The target is Burkholderiales type VI secretion system (T6SS) amidase effector protein 4.

Target sequence: MPHTKHASITSNDVPNSQKRVVVPAITFQELWNSFPPGDPYDDPAYTNQCAIRISVMLHRVRVDMKSFNAKTVRPMAGAMTIGRILLDRKPTATRAEELGTWLQLQPFAGLPKAEKITGADWASKIRGRTGIIQFSGYWTRNGETSSGATGGHIDLWNGSRLTVSGFWSGFATWGRYLGISSFRQQASIFPRAAYSDLAGAKQILFWEIK

Starting minibinder sequence: MIEVILTFDADGKLSKAIIKHDDDEDTLDAGDVSELLLDDENTIILKDKDGDITTTYTIDQKTKTLTRETD

The two are predicted to dock like this:
Amino acid sequence: MPHTKHASITSNDVPNSQKRVVVPAITFQELWNSFPPGDPYDDPAYTNQCAIRISVMLHRVRVDMKSFNAKTVRPMAGAMTIGRILLDRKPTATRAEELGTWLQLQPFAGLPKAEKITGADWASKIRGRTGIIQFSGYWTRNGETSSGATGGHIDLWNGSRLTVSGFWSGFATWGRYLGISSFRQQASIFPRAAYSDLAGAKQILFWEIK
Amino acid sequence: MIEVILTFDADGKLSKAIIKHDDDEDTLDAGDVSELLLDDENTIILKDKDGDITTTYTIDQKTKTLTRETD
Repeated sequence: MPHTKHASITSNDVPNSQKRVVVPAITFQELWNSFPPGDPYDDPAYTNQCAIRISVMLHRVRVDMKSFNAKTVRPMAGAMTIGRILLDRKPTATRAEELGTWLQLQPFAGLPKAEKITGADWASKIRGRTGIIQFSGYWTRNGETSSGATGGHIDLWNGSRLTVSGFWSGFATWGRYLGISSFRQQASIFPRAAYSDLAGAKQILFWEIK
Repeated sequence: MIEVILTFDADGKLSKAIIKHDDDEDTLDAGDVSELLLDDENTIILKDKDGDITTTYTIDQKTKTLTRETD
């Protein structure tokens, strides 16, 4: 008598019936309001926490990342294991490329198929649209290379800008942030070099979330 | 949004599932697979002719997730 797996799956509903289950989409405003500023993980080994910030944002809107694991996401090239930690007992991605692979599986309500927007014109393709954006395979101009690191960034896009995160604070220094009171001033102060570095990315993916 | 429509036959067994997310709609029909099952009201299981699980869809309203796993 073969087995057992079948025997545990017998919960059938009312005969000749139909059941509808709806999970409402997560909105961009919910994501933007839940996005952590700074570095959520207190560990000096993690100097670029862009993936951790997106993960914590998802935790805050009650999306679990249980399916972010080695079964569903292969480790990035050169890594033996997936970059995954537990913050507050919740699965958390530490690498932008692996988090982007998971997002391409569309694991939560409201997340569409990724749109490829690769190219120097990436920002104009998504101006006025809101969502999650991922850049892969760019060179940082800071001269700091984690040896063997290709640039990887994942962030929110609010229609006209990325978040203000540790990625931007390096050389758009605190002196330039003093006196900033409007979005237009922020855009003019961020070095074009940072956006230019992102424009050189091998791949840029966008998930529009409204 | 994620929308799932489950249809049950005269024996109370899952005969069809329509899973809508984004612009995609997956239609799973018991006539097209060896077995189509519903487990714990949130997991849809497809099996091949040998009885092996080929695909699992897990829909969780509390965590707002849809997970598709293939073997």

Every structure and binding outcome here is computed, not measured.

## Trial 1: H21Y, T63S, L66K

The starting binder is the first working design. Its H21 hydrogen-bonds to the backbone of target F108 and G110, T63 to target D64, and L66's backbone to target P107. Would the H21Y, T63S, L66K variant bind more weakly or more strongly?

Prediction: Much more weakly, most likely. No reliable binding pose emerges. Tyrosine may crowd the histidine's site, but no edit can be singled out.

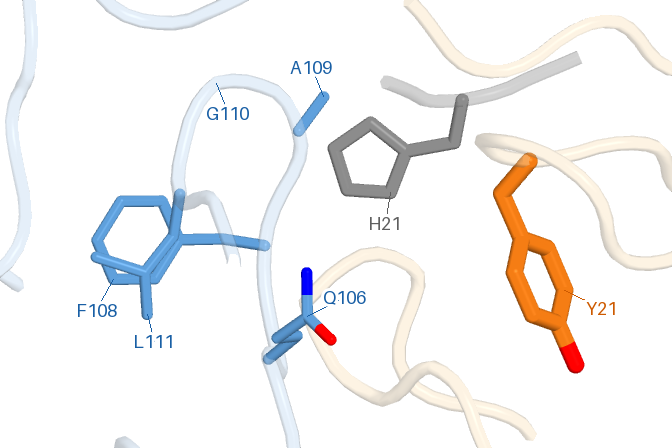
H21Y beside target Q106 and F108–L111, with the old side chain gray, the new one orange and target residues blue. Here and below, any dashes link polar atoms that lie close in one sampled model; the text follows the consensus of the predictions, so the two can differ.

## Trial 2: I59M

Binder I59, a strand residue, grazes target V23. What happens to affinity when I59M is introduced?

Prediction: Affinity falls sharply. The binder's placement becomes uncertain. So light a contact cannot explain this; perhaps branched isoleucine supports the binder's sheet better than flexible methionine.

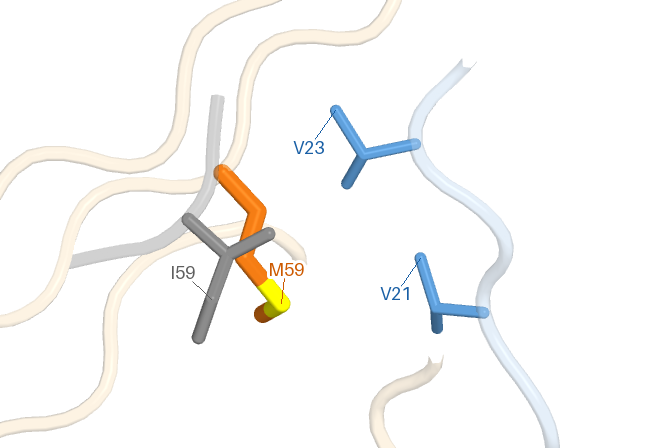
I59M with target V21 and V23.

## Trial 3: H21L

Besides bonding to the target backbone, binder H21 rests against target Q106 and A109. Is H21L favourable or unfavourable for binding?

Prediction: Strongly unfavourable. Leucine still touches target Q106 but cannot hydrogen-bond to F108 and G110, and neighbouring binder D22 lets go of target Q106, P112 and K113. This loop probably needs a polar partner for its backbone.

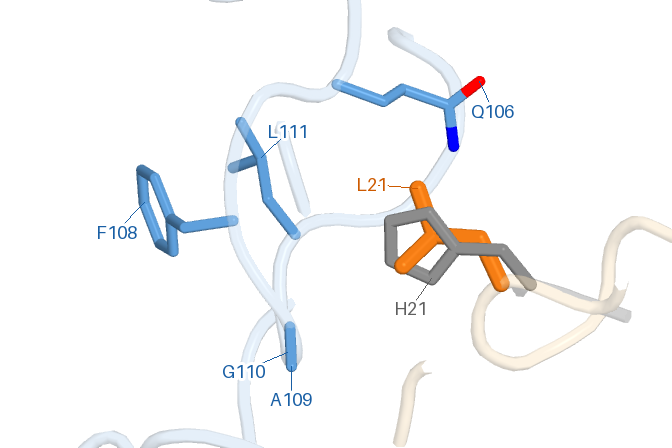
H21L beside target Q106 and F108–L111.

## Trial 4: E69S

Binder E69, in the last strand, forms a salt bridge with target K71. Does E69S improve binding?

Prediction: Yes. Serine has no lasting target contact, while binder L37 now meets target H6 and binder I44 meets target V21. The salt bridge seems dispensable, and the benefit may come from the binder settling differently. E69S joins the working design.

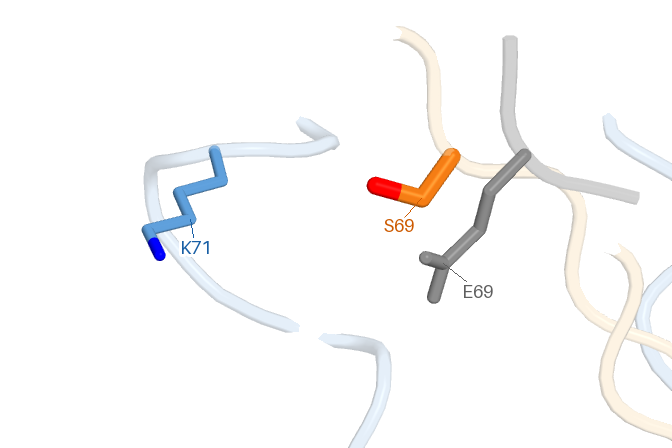
E69S with target K71.

## Trial 5: I5V, D39E, I44F

Binder I5, in the strand paired with the target, lies against target Q18. Binder I44 touches target V21, and D39 has no persistent partner. Is binding worse or better with I5V, D39E and I44F?

Prediction: Far worse. The complex cannot be modelled with confidence. Trimming I5 or enlarging I44 could disturb the packing, but their effects are not separated.

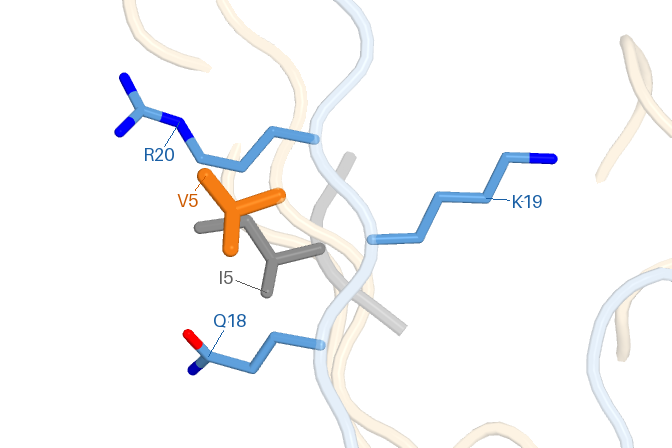
I5V beside target Q18, K19 and R20.

## Trial 6: E41Q, I44M, Q61E, K64T

Binder I44 and Q61 touch target V21, Q61 also meets target V23, and binder K64 lies along target V23 and I26. Binder E41 has no regular contact. Would E41Q, I44M, Q61E and K64T together weaken or strengthen binding?

Prediction: Weaken it greatly, most likely. No dependable pose is found. Placing a charge beside the target valines and shortening the side chain that covers I26 are both plausible causes.

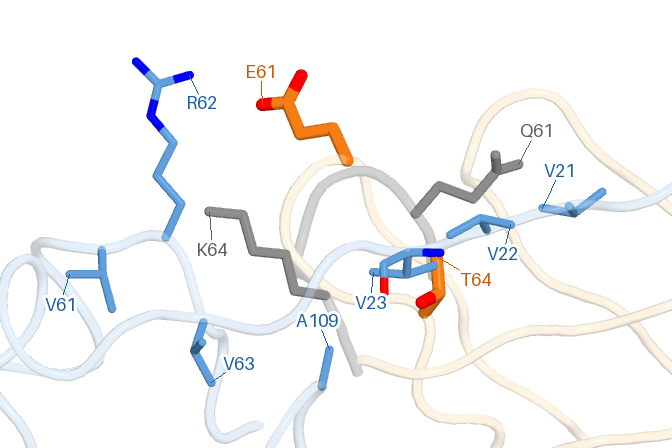
K64T and Q61E, laid onto the earlier design's pose, near target V21–V23, V61–V63 and A109.

## Trial 7: T65V

Binder T65, in the last strand, brushes target V63, D64, P107 and F108. How does affinity respond to T65V?

Prediction: It drops steeply. Valine settles against target V63, but binder D22 loses its hold on target Q106, P112 and K113. Swapping a hydroxyl for a methyl may subtly shift the binder, though the contacts leave the cause unclear.

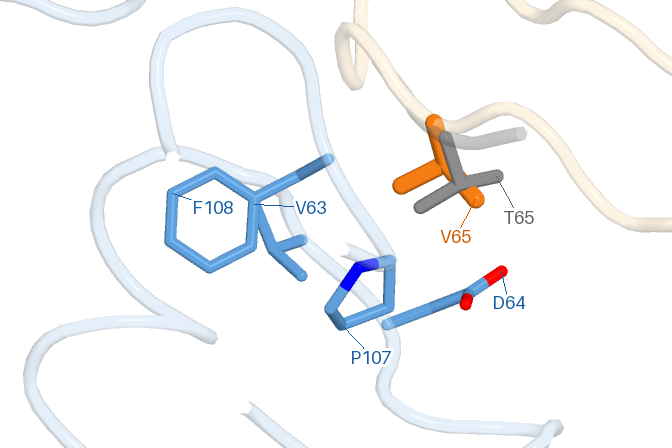
T65V among target V63, D64, P107 and F108.

## Trial 8: L37A, K64M, T65L

Binder L37 touches target H6, and binder T65 skims target V63. Binder K64 covers target V23 and I26 and makes a backbone bond with A109. Are L37A, K64M and T65L together favourable or unfavourable?

Prediction: Very unfavourable. The binder shifts, with M64 against target V23 and P24, L65 against target R62 and V63, and A37 out of contact. Binder H21 and D22 lose hydrogen bonds to target F108 and Q106. The new packing apparently costs the original alignment.

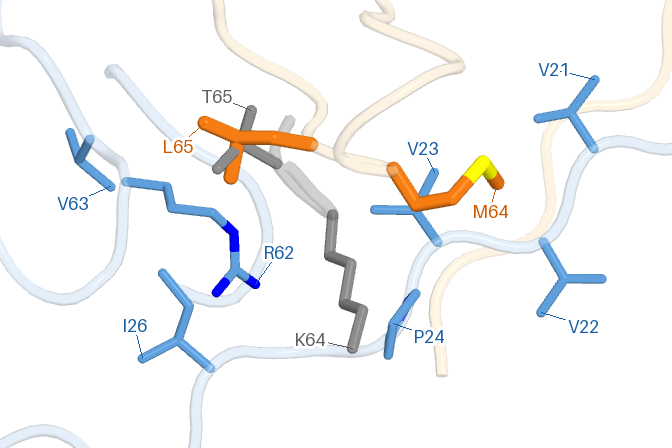
K64M and T65L, with the old binder laid onto the new pose, near target V21–P24, I26, R62 and V63.

## Trial 9: R68M

Binder R68, in the last strand, only just reaches target L105. Does R68M improve binding?

Prediction: No, it makes binding much worse. Methionine might seem a good neighbour for leucine, yet no convincing complex forms in the model. The faint original contact offers no explanation.

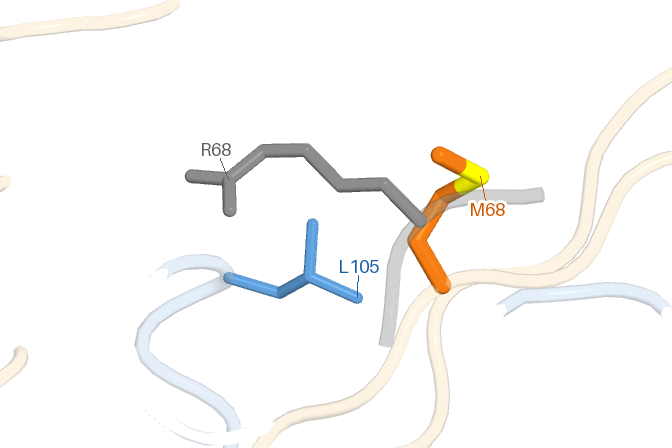
R68M, laid onto the earlier design's pose, with target L105.

## Trial 10: I44Q, T63A, K64Q

Binder I44 contacts target V21, binder T63 hydrogen-bonds to target D64, and binder K64 spans target V23 and I26. Is binding worse or better with I44Q, T63A and K64Q?

Prediction: Much worse. The pose is left unresolved. The edits remove a hydrophobic side chain, a hydroxyl and a positive charge, and any of these losses could matter.

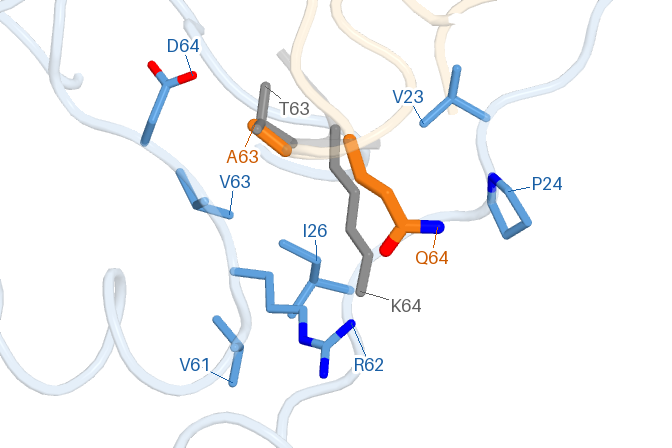
K64Q and T63A, laid onto the earlier design's pose, near target V23, P24, I26 and V61–D64.

## Trial 11: H21N, D22G, D23R, I59V

Binder H21 bonds to target F108's backbone, and binder D22 engages target Q106, P112 and K113. Binder D23 has no stable contact, while I59 grazes target V23. Would the H21N, D22G, D23R, I59V variant bind more weakly or more strongly?

Prediction: Far more weakly, most likely. N21 bonds to target Q106's backbone and V59 stays near target V23, but G22 and R23 hold nothing. Binder D24 loses its salt bridge to target K113. Making this loop less acidic plausibly suits that lysine poorly.

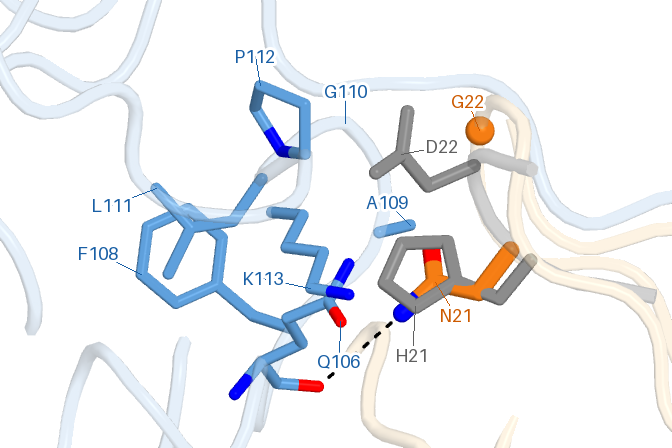
H21N and D22G beside target Q106 and F108–K113.

## Trial 12: D39P

Binder D39 sits in a strand and keeps no contact with the target. What happens to affinity with D39P?

Prediction: Affinity falls a long way. The model cannot place the binder reliably. Proline restricts the backbone and lacks an amide hydrogen, so it may distort the binder's own sheet.

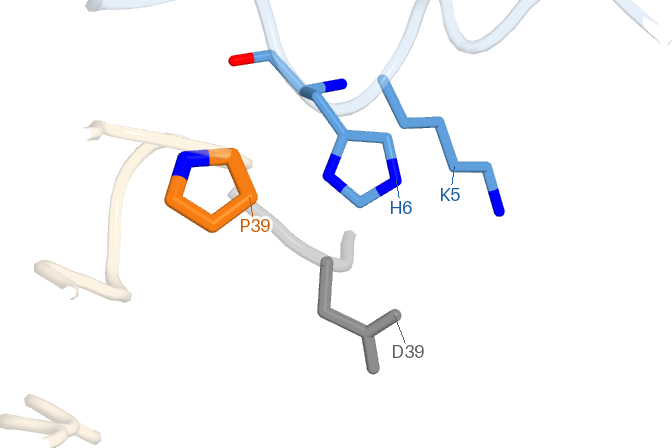
D39P, laid onto the earlier design's pose, near target K5 and H6.

## Trial 13: L37A

Binder L37, a strand residue, leans on target H6. Is L37A alone favourable or unfavourable?

Prediction: Unfavourable. Alanine makes no lasting contact, and binder I44 parts from target V21. Leucine's bulk probably helps seat this side of the binder, so its removal may have contributed in trial 8.

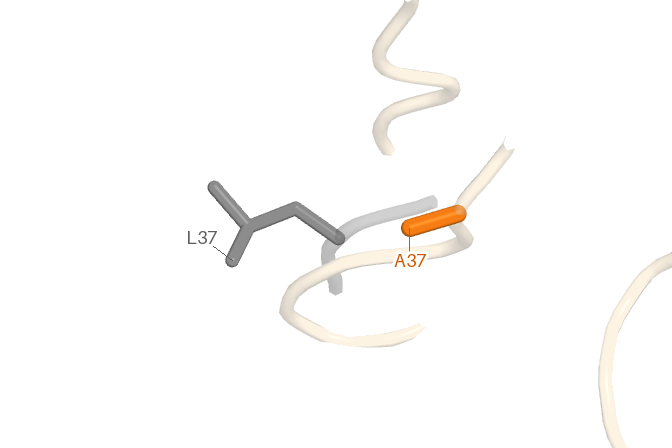
L37A, with the old binder laid onto the new pose and no target residue close enough to draw.

## Trial 14: F8Y, D22E, K64R

Binder F8 lies against target T10, S11 and N12. Binder D22 bonds to target Q106 and K113, and binder K64 covers target V23 and I26. Do F8Y, D22E and K64R improve binding?

Prediction: Yes. Y8 adds a hydrogen bond to target I9's backbone. E22 gives up the aspartate's bonds and rests on target G110 and P112. R64 keeps the lysine's packing and gains a salt bridge to target E30. The new polar links may explain the gain, though none is tested alone. All three edits enter the working design.

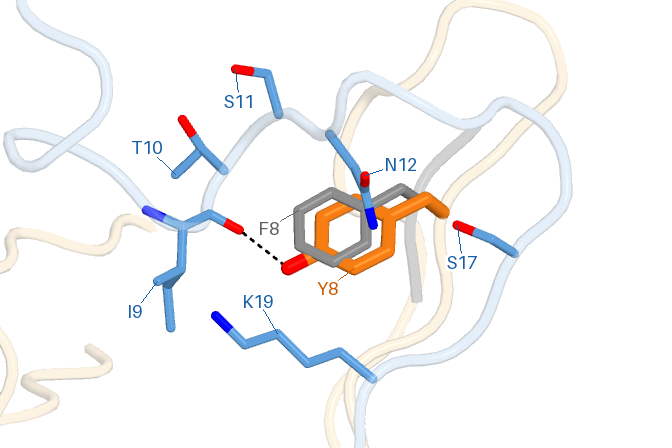
F8Y among target I9–N12, S17 and K19.

## Trial 15: H21N, D29I, S69E

Binder H21 touches target Q106 and A109 and bonds to the backbone of F108 and G110. Binder D29 and S69 have no settled partners. Is binding worse or better with H21N, D29I and S69E?

Prediction: Neither; it is about the same. N21 bonds to the backbone of target Q106, F108 and G110, E69 restores the salt bridge to target K71, and I29 stays clear. Asparagine seems able to fill histidine's role, suggesting that other edits caused the decline in trial 11. These edits are not kept.

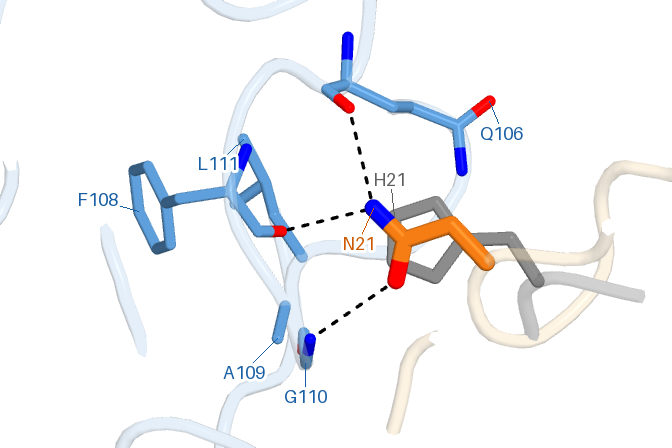
H21N beside target Q106 and F108–L111.

## Trial 16: E35Q

Binder E35, in a strand, has no sustained target contact. Would the E35Q variant bind more weakly or more strongly than the working design?

Prediction: Probably neither; roughly equally. Glutamine merely brushes target S11, so the charge here seems to matter little. The working design keeps E35.

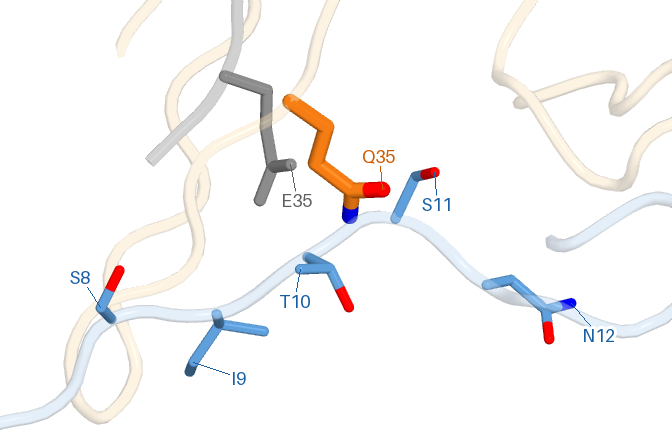
E35Q near target S8–N12.

## Trial 17: L14Q, T65L, L66Y, T67Y

Binder L14 touches target T10 and bonds to it through the backbone, as binder L66 does to target P107. Binder T65 skims target V63, P107 and F108, and binder T67 meets target S67. What do L14Q, T65L, L66Y and T67Y do to affinity?

Prediction: Affinity falls. Q14 and Y66 preserve the backbone bonds, L65 grazes target S67 and P107, and Y67 moves to target T72. Binder H21 loses contact with target A109 and G110. The bulkier last strand may nudge it away.

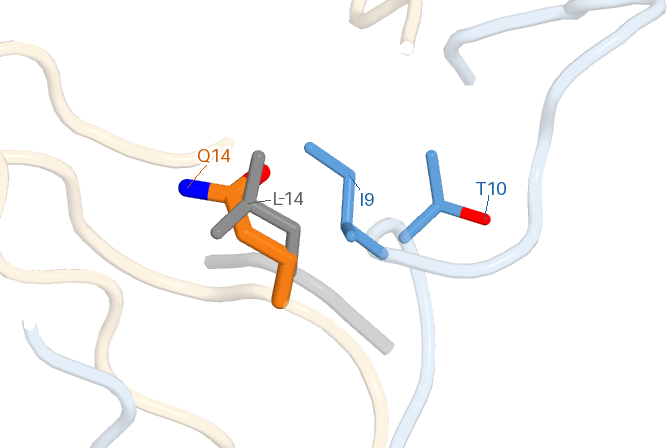
L14Q with target I9 and T10.

## Trial 18: H21N, V33G, T63R, S69E

Binder H21 bonds to the backbone of target F108 and G110, and binder T63 rests on target D64. Binder V33 and S69 make no consistent contact. Are H21N, V33G, T63R and S69E together favourable or unfavourable?

Prediction: Favourable. N21 bonds to the backbone of target Q106, F108 and G110, while R63 lies against target R62 and forms a salt bridge with D64. G33 and E69 hold no target residue. H21N and S69E also appeared in neutral trial 15, so T63R is a likely contributor, though V33G cannot be excluded. All four are carried forward.

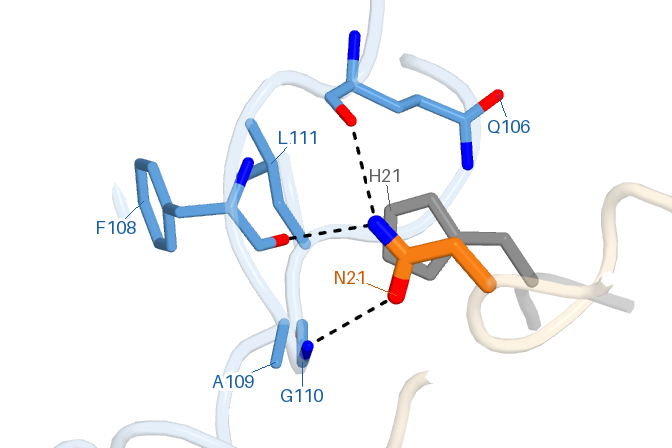
H21N next to target Q106 and F108–L111.

## What this target wants

The best design comes from trial 18 and carries F8Y, H21N, D22E, V33G, T63R and K64R, with position 69 back to glutamate. It is predicted to bind far better than the starting binder, with a confidently modelled interface.

Final sequence: MIEVILTYDADGKLSKAIIKNEDDEDTLDAGDGSELLLDDENTIILKDKDGDITTTYTIDQKRRTLTRETD

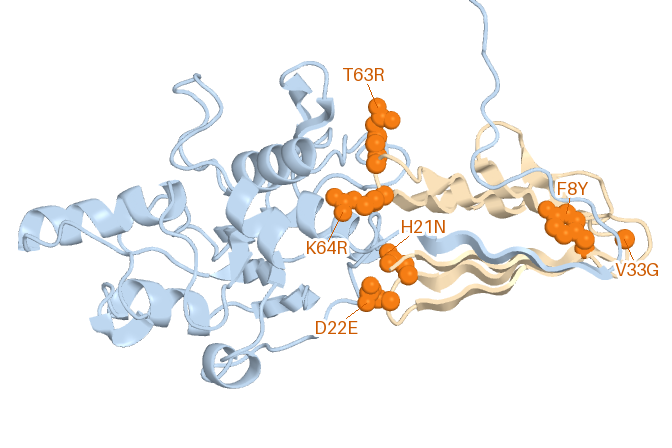
The final complex, with the target pale blue, the binder pale orange and side chains that differ from the start as orange spheres.

The predictions favor a binder whose first strand, through I2, V4, L6, Y8 and D9, pairs backbone to backbone with target N16–V23. Along it, binder E3 offers an acid to target R20, and Y8 an aromatic ring to target N12.

Against target Q106–K113, they favor histidine or asparagine at binder position 21 to hydrogen-bond with the backbone, followed by acidic residues at 22–24 near target K113. Binder positions 63 and 64 suit long, positive side chains, with arginines reaching target D64 and E30 and R64 also covering target V23 and I26. The backbones of binder R64 and L66 bond to target A109 and P107.

The predictions argue against leucine at binder position 21, alanine at 37, proline at 39, methionine at 59 or 68, and valine at 65. Threonine, methionine and glutamine at 64 also fare poorly, though only in combination with other edits. Even positions with little target contact can be costly to change.